Designing a minibinder against a Hymenobacter DUF1871 protein

A tryptophan set in a helix is the landmark of this site on a DUF1871 domain-containing protein from Hymenobacter. Around it lie aromatic and aliphatic side chains, interspersed with charged ones. The binder is an 87-residue miniprotein that lays its beta strands and loops across this mostly helical surface. Nothing here was tested at the bench: structures and binding effects alike are model predictions.

The target sequence, possibly one domain of the full protein: MVTLTEHLFTQVNAVLAEWNPIGVPDGPAQDEYQPYVAIVVETWNRSRDVEAALVWVYTQPLGYDINPAFSRATRRFASQLNQLLQAQEGA

The starting binder: NKKKEKVLKIIKEFVKKIIKKLGYEIIKMKILPLPDDDDKYIVYVKVRDPKKKKIIYVFIDIDIKFDDDGEVIIVEYEVRFLLIDKN

The predicted pose of the binder on its target:
């Protein structure tokens, strides 16, 4: 179980901004996904299925339809988030 | 649809009262159900403390239920503050 701290918020937000599935410019990307940081952390704590959380974010609050390129990128960034969050439980 | 809009309105008003009592200005609010439980919400609020000129990120966990008349009841909530502004 991980606690959402300022440090973890910054780390998770950086990954979400790099993921950037709707393709906003780099500056706005730093702000666009901030609301979803807590969703990612809470999903990790509840089910560990971070990939599903990213799909949910894209399809529900953001309102887009999935496609193969999105799915491939999202699998990659979900893996990155899993590694980050796993390391936080070890700290 | 209409039930979801009612929930969001009640949560929005509840969060606004909390933030106003703290003396903060709301910059942005996003109300999100948890992916696996529609009765649980996480509210993201970006606020400004006008006295300290600082940005604070607030996450509020909210549990709801519906009473016998279909009205929204806030059962429980928890407020988390993250101060990320370096100024």
């Amino acid at each position: 179980m991980v606690t959402l701290t300022e440090h973890l918020f910054t780390q998770v937000n950086a990954v979400l901004a790099e993921w950037n599935p709707i393709g906003v410019p780099d500056g706005p990307a730093q702000d666009e996904y901030q609301p979803y940081v807590a969703i990612v952390v809470e999903t990790w704590n509840r089910s560990r299925d971070v990939e599903a959380a990213l799909v949910w974010v894209y399809t529900q609050p953001l309102g887009y339809d999935i496609n193969p390129a999105f799915s491939r990128a999202t699998r990659r960034f979900a893996s990155q988030l899993n590694q980050l969050l796993q390391a936080q439980e070890g700290a | 649809n209409k039930k979801k809009e009612k929930v969001l309105k009640i949560i929005k008003e509840f969060v606004k009262k909390i933030i106003k009592k703290l003396g903060y200005e709301i910059i942005k609010m996003k109300i999100l159900p948890l992916p696996d439980d529609d009765d649980k919400y996480i509210v993201y609020v970006k606020v400004r403390d006008p006295k300290k000129k600082k940005i604070i990120y607030v996450f509020i966990d909210i549990d709801i239920k519906f009473d016998d008349d279909g009205e929204v009841i806030i059962v429980e909530y928890e407020v988390r503050f993250l101060l990320i502004d370096k100024n």

Each step makes one or more swaps in the parent sequence, meaning the best design so far. All swaps are in the binder.

We begin with F59M, on the third strand, where the phenylalanine rests against the target's L4, F9 and A38. The predicted effect is negative. Methionine reaches only F9, suggesting that in this parent a flexible chain fills the hollow less well than a ring.

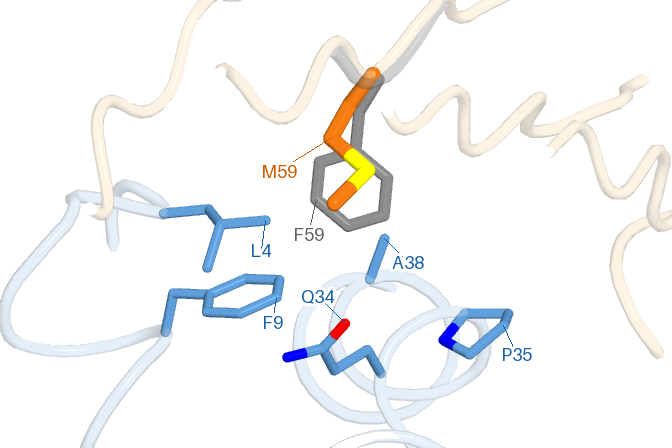
F59M beside target L4, F9 and A38, with the old side chain gray, the new one orange and target residues blue. Throughout, dashed lines are the polar contacts of just the one model drawn; the text follows the consensus of the predictions, so the two can differ.

K46R replaces a second-strand lysine that just grazes the target's D31. The swap is predicted to be tolerated, with no real gain, so the parent stays. Arginine forms a salt bridge with D31, but the binder's Y57 loses its hydrogen bond to target Q34, and the two changes may cancel.

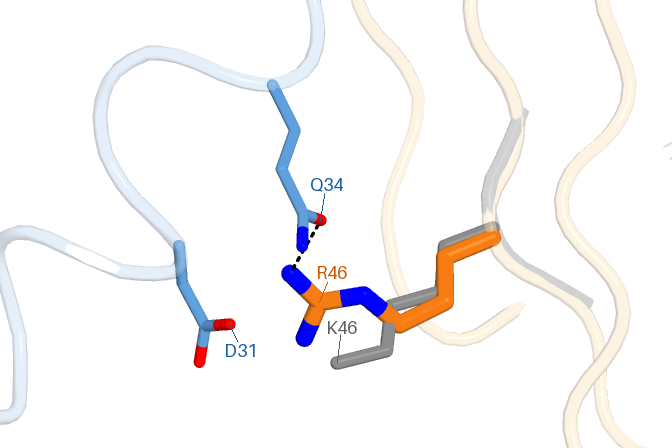
K46R with target D31 and Q34.

Next come K30N, P33L and F59Y together. On the first strand, K30 lies against the target's P35 and P33 against its W56, while F59 meets target L4, F9 and A38. The calculation strongly disfavors the trio. Tyrosine keeps the ring's contacts and adds a hydrogen bond to the target's Q34 backbone, and N30 still meets the target proline. But L33 hardly reaches W56, and the binder's L34 and D36 let go of target R46. A disturbed loop is plausible, though no single swap can be blamed.

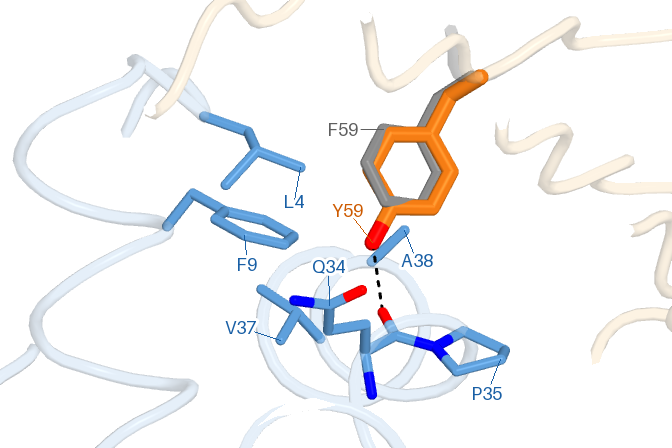
F59Y among target L4, F9, Q34 and A38.

E76S changes a fourth-strand glutamate with no lasting target contact. The modelled interaction is about as strong as before, and the swap is dropped. Serine makes no contact either. A salt bridge appears between binder K46 and target D31, a hint that this pairing can come and go with little consequence.

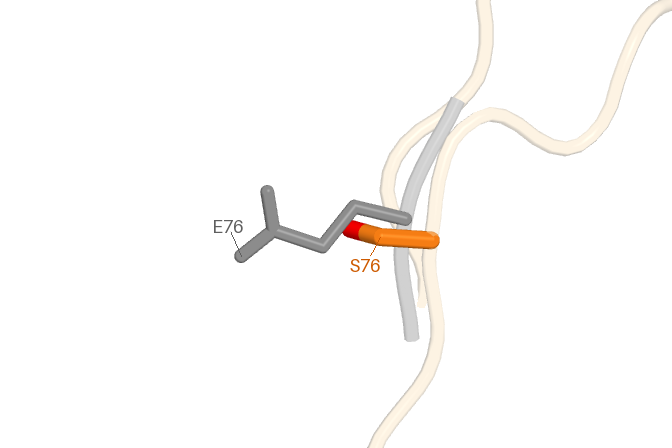
E76S, with no target residue near enough to draw.

P35D alters the binder's own P35, a loop proline nestled against target I39 and W56. The predicted effect is strongly negative. Aspartate finds no stable partner, binder L34 leaves target E42 and R46, and binder D36 loses its salt bridge to R46. Proline probably both covers the nonpolar patch and holds the loop in shape.

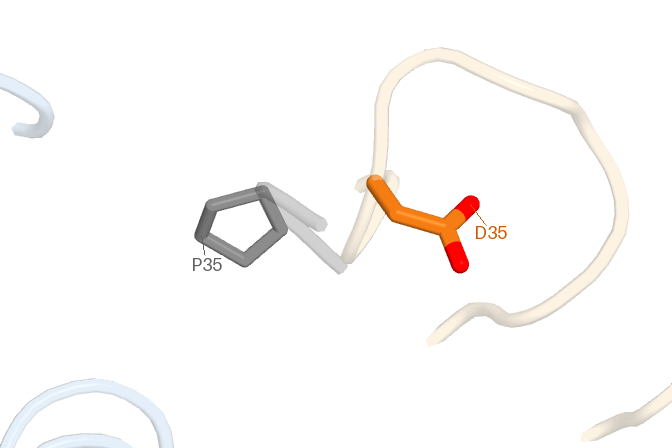
P35D, with the old binder laid onto the new pose and no target residue near enough to draw.

The following step combines L34I, K46H and L83E. The loop residue L34 leans on target E42 and R46, K46 brushes target D31, and L83, just past the fourth strand, makes a backbone hydrogen bond to target E6. The variant underperforms in silico. E83 keeps that bond, but I34 holds only R46, H46 has no steady partner, and the binder's D36 salt bridge is lost. A looser loop may be responsible, though the swaps cannot be separated.

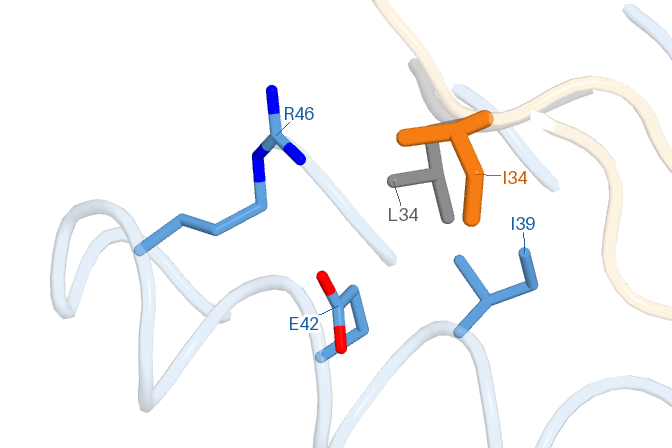
L34I near target I39, E42 and R46.

K30P puts proline into the first strand, where lysine lies against the target's P35. This is predicted to be severely damaging. The local contact survives, yet farther away binder L82 and L83 lose target E6, and binder K40 comes close to the like-charged target R46. Proline lacks the backbone NH used in strand pairing, so it may distort the sheet and shift the whole binder.

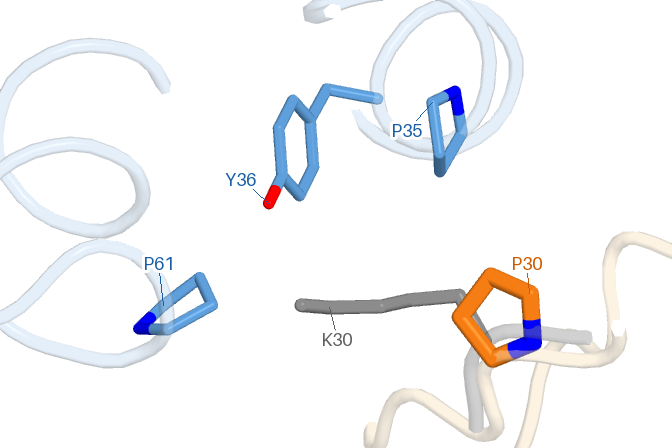
K30P beside target P35, Y36 and P61.

K28F, P35N and I42S arrive as a group. K28, on the first strand, skims target D31 and P35; the binder's P35 sits against target I39 and W56; and I42, on the second strand, covers target A38 and E42. The design underperforms badly in silico. The model cannot place it reliably, so there are no new contacts to read. Making two nonpolar contact residues polar is a plausible cause.

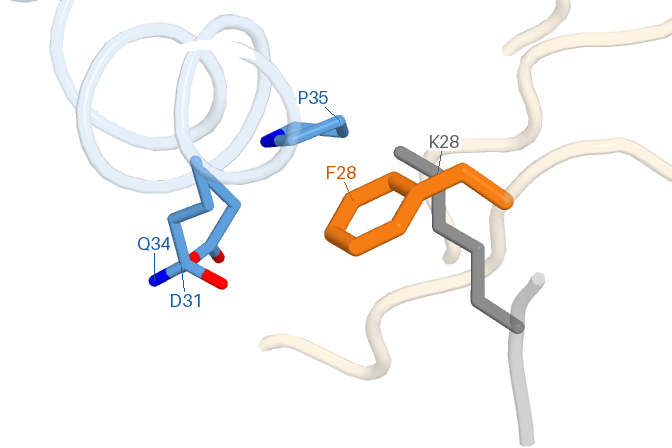
K28F with target D31, Q34 and P35.

L32I swaps one isomer for another on the first strand, where leucine nests among target P35, Y36, I39, W56 and P61. The modelled interaction gets much weaker. Isoleucine misses P61, and the binder's P33, L34 and I42 lose target W56, R46 and E42 respectively. Branching next to the backbone probably fits this pocket poorly and nudges the neighbors out of place.

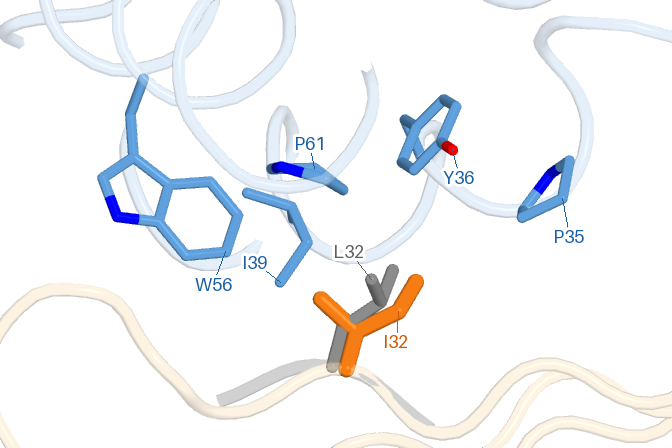
L32I among target P35, Y36, I39, W56 and P61.

L83D changes the loop leucine whose backbone bonds to target E6. The swap is favored by the calculation and joins the parent sequence. The hydrogen bond remains and nothing new forms, so the contacts do not explain the gain. Aspartate may simply suit an exposed loop better than leucine.

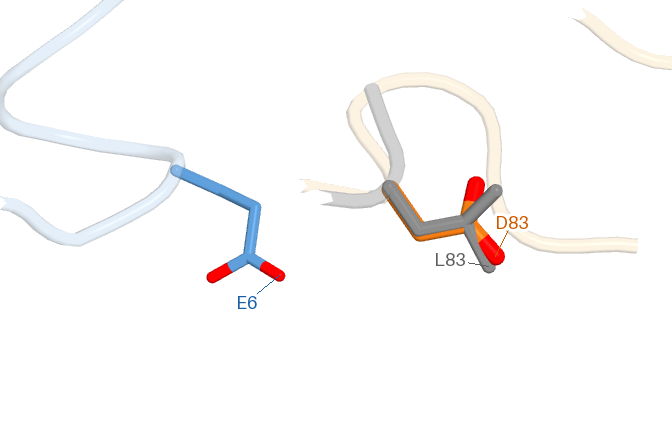
L83D beside target E6.

I10K falls in the binder's first helix, at a position with no steady hold on the target. The predicted effect is neutral, and the parent is retained. Lysine also stays clear of the target, as fits a position outside the interface.

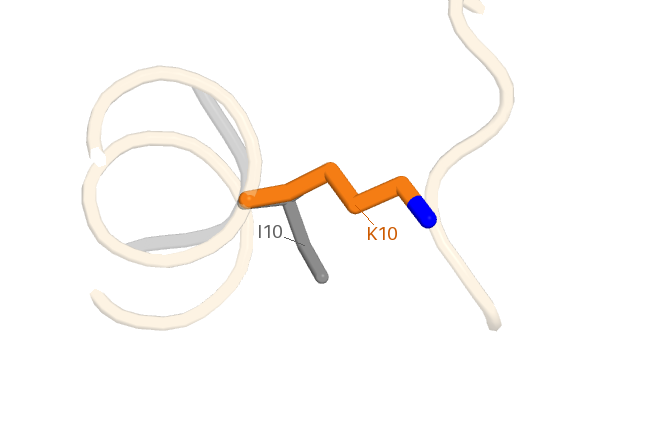
I10K, with no target residue close enough to show.

L82A trims a fourth-strand leucine that lies across target L4, T5, E6 and F9. The calculation disfavors it heavily. Alanine only skims T5, E6 and F9, while binder D83 loses its bond to E6 and binder I84 slips off F9. The leucine's bulk seems to anchor this whole end of the interface.

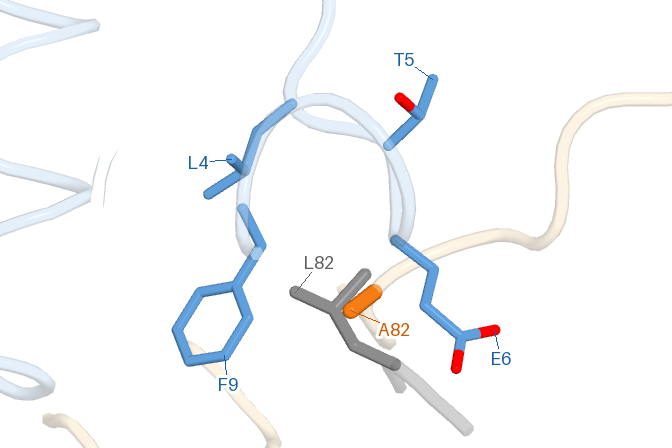
L82A against target L4, T5, E6 and F9.

Y57I, D61Y and F81I are tried together. On the third strand, Y57 contacts target F9 and hydrogen-bonds to target Q34, while D61 has no regular partner; on the fourth, F81 grazes target E6. The combination outperforms the parent in silico, and all three swaps carry forward. I57 keeps F9 but gives up Q34, Y61 lightly touches target L4, A38 and E42, and I81 still grazes E6. Binder I42 now reaches target I39 and F59 the target's P35, though I84 leaves E6. The sheet may settle more snugly, but no swap can claim the credit alone.

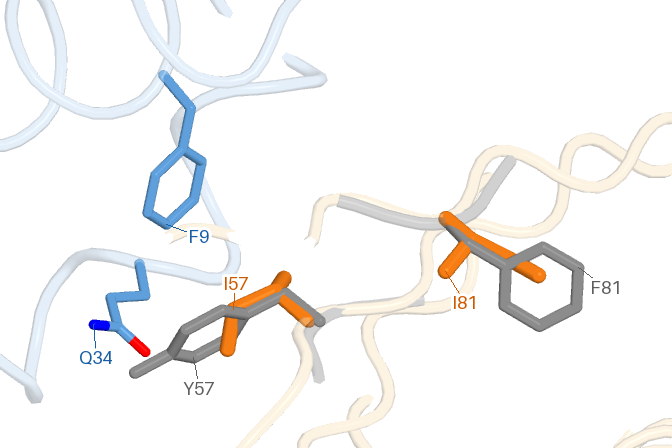
Y57I and F81I, shown with target F9 and Q34.

F59V shrinks the ring that now touches target L4, F9, P35 and A38. The change is predicted to be tolerated but offers no advantage, so phenylalanine stays. Valine retains only L4, and binder L32 loses the target's P35. The contacts do not explain why so much loss costs so little.

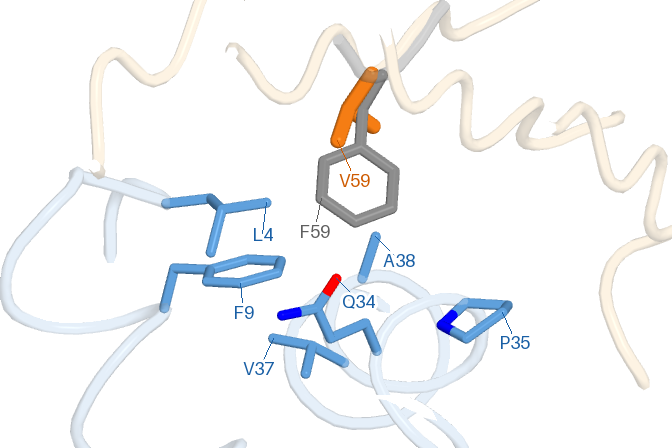
F59V with target L4, F9, P35 and A38.

Another set joins L34K, I42K and I81V. L34 rests on target E42 and R46, I42 covers target A38, I39 and E42, and I81 brushes target E6. The predicted effect is sharply negative. No trustworthy binding arrangement emerges. Lysines might pair with E42, but they would also bring charge onto a nonpolar patch and near R46, which may be the trouble.

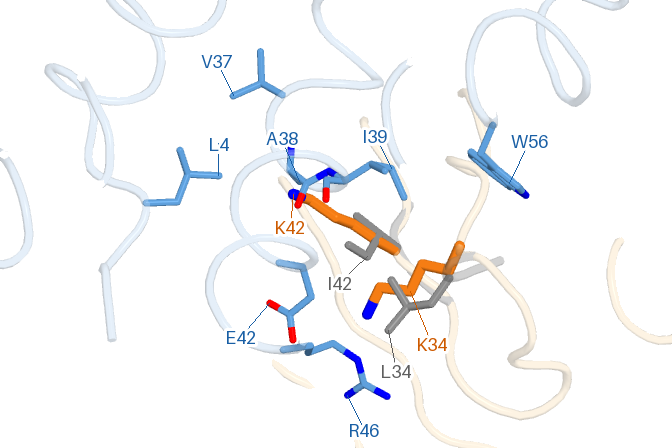
I42K and L34K near target A38, I39, E42 and R46, with the variant laid onto the earlier design's pose.

R80A removes a fourth-strand arginine that lies against target L4 and hydrogen-bonds to its backbone. The modelled interaction holds roughly level, and the parent is unchanged. Alanine makes no lasting contact, so the arginine's bond, which probably competes with water, appears to add little.

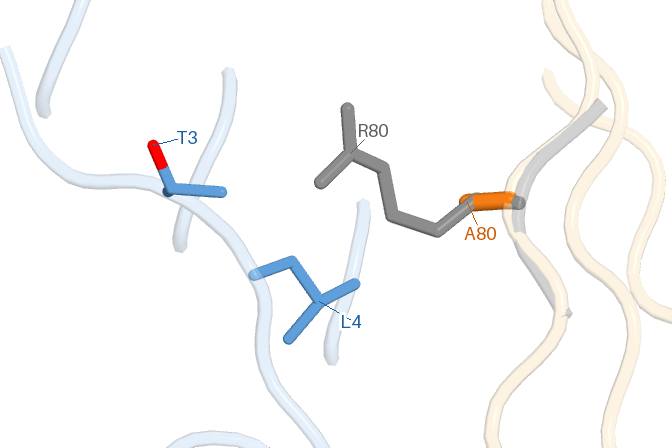
R80A beside target T3 and L4.

Then come Y44I, F59M and D83N. Y44, on the second strand, hydrogen-bonds to target Q34 and lies against the target's P35; F59 touches target L4, F9, P35 and A38; and D83 holds target E6 through a backbone bond. Together the swaps are predicted to be very damaging. N83 keeps its bond, but I44 loses Q34 and M59 retains only L4. Binder I57 also leaves target F9, and binder K46 loses its salt bridge to D31. Thinning two nearby aromatics may hollow out the middle of the interface.

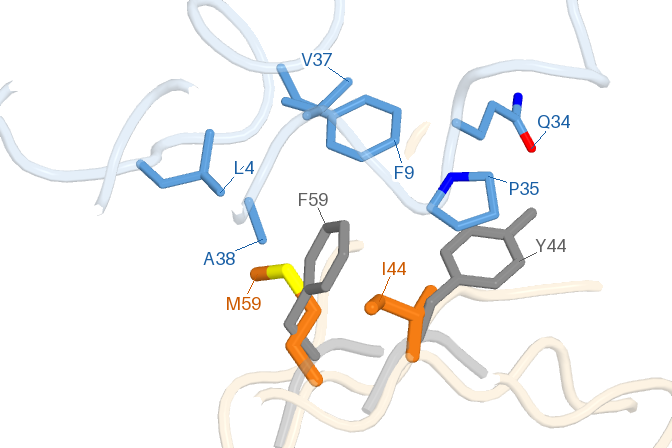
F59M and Y44I among target L4, F9, Q34 and P35.

F59M is also tried alone in the current parent, replacing the ring that meets target L4, F9, P35 and A38. The calculation is about indifferent, and phenylalanine remains. Methionine merely brushes L4 and A38. Since the same swap was disfavored in the starting design, the adopted changes, perhaps nearby Y61, seem to make the ring less necessary. The previous step's loss therefore probably involves Y44I or D83N, alone or combined with methionine.

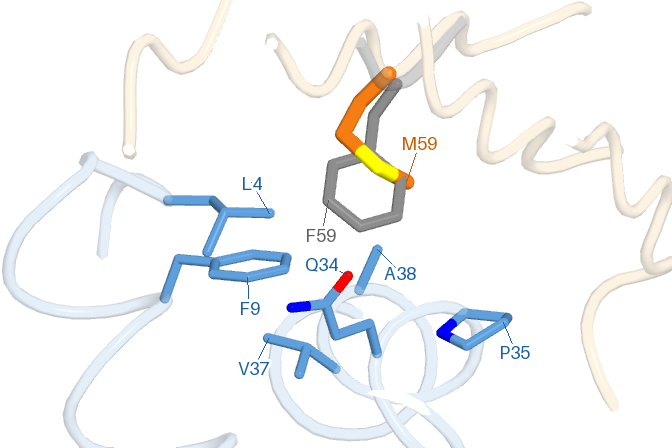
F59M with target L4, F9, P35 and A38.

The best design overall carries Y57I, D61Y, F81I and L83D. It outperforms the start in silico, and its interface is predicted with confidence.

Its sequence: NKKKEKVLKIIKEFVKKIIKKLGYEIIKMKILPLPDDDDKYIVYVKVRDPKKKKIIIVFIYIDIKFDDDGEVIIVEYEVRILDIDKN

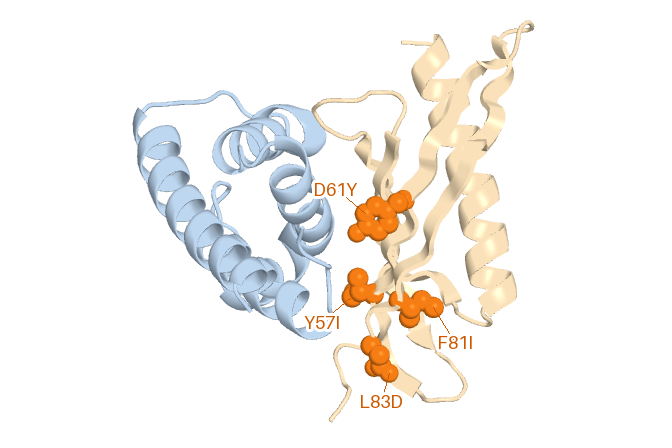
The final complex, with the target pale blue, the binder pale orange and side chains that differ from the start as orange spheres.

The predictions favor a binder anchored on two nonpolar patches. At the target's Y36, I39, W56 and P61, they favor leucine at binder position 32, where even isoleucine falls far short, and proline at binder position 35. At the target's L4 and F9, they favor the bulk of binder L82, followed by a loop with aspartate at 83 and a backbone bond to target E6.

Between the patches, the best model has binder I42 over target A38 and I39, Y44 bonded to target Q34, and I57 against target F9. Binder L34 lies along target R46, which pairs with binder D36 and D37, while binder K86 pairs with target E6. These roles are less certain, since those positions changed only in groups or not at all. Binder position 59 accepts smaller nonpolar side chains in the final background, and neither arginine at 46 nor the hydrogen bond from R80 brings a clear predicted benefit.

The calculations argue against proline at binder position 30, reshaping or shrinking the anchor leucines, and putting charged or polar side chains over the target's nonpolar patches.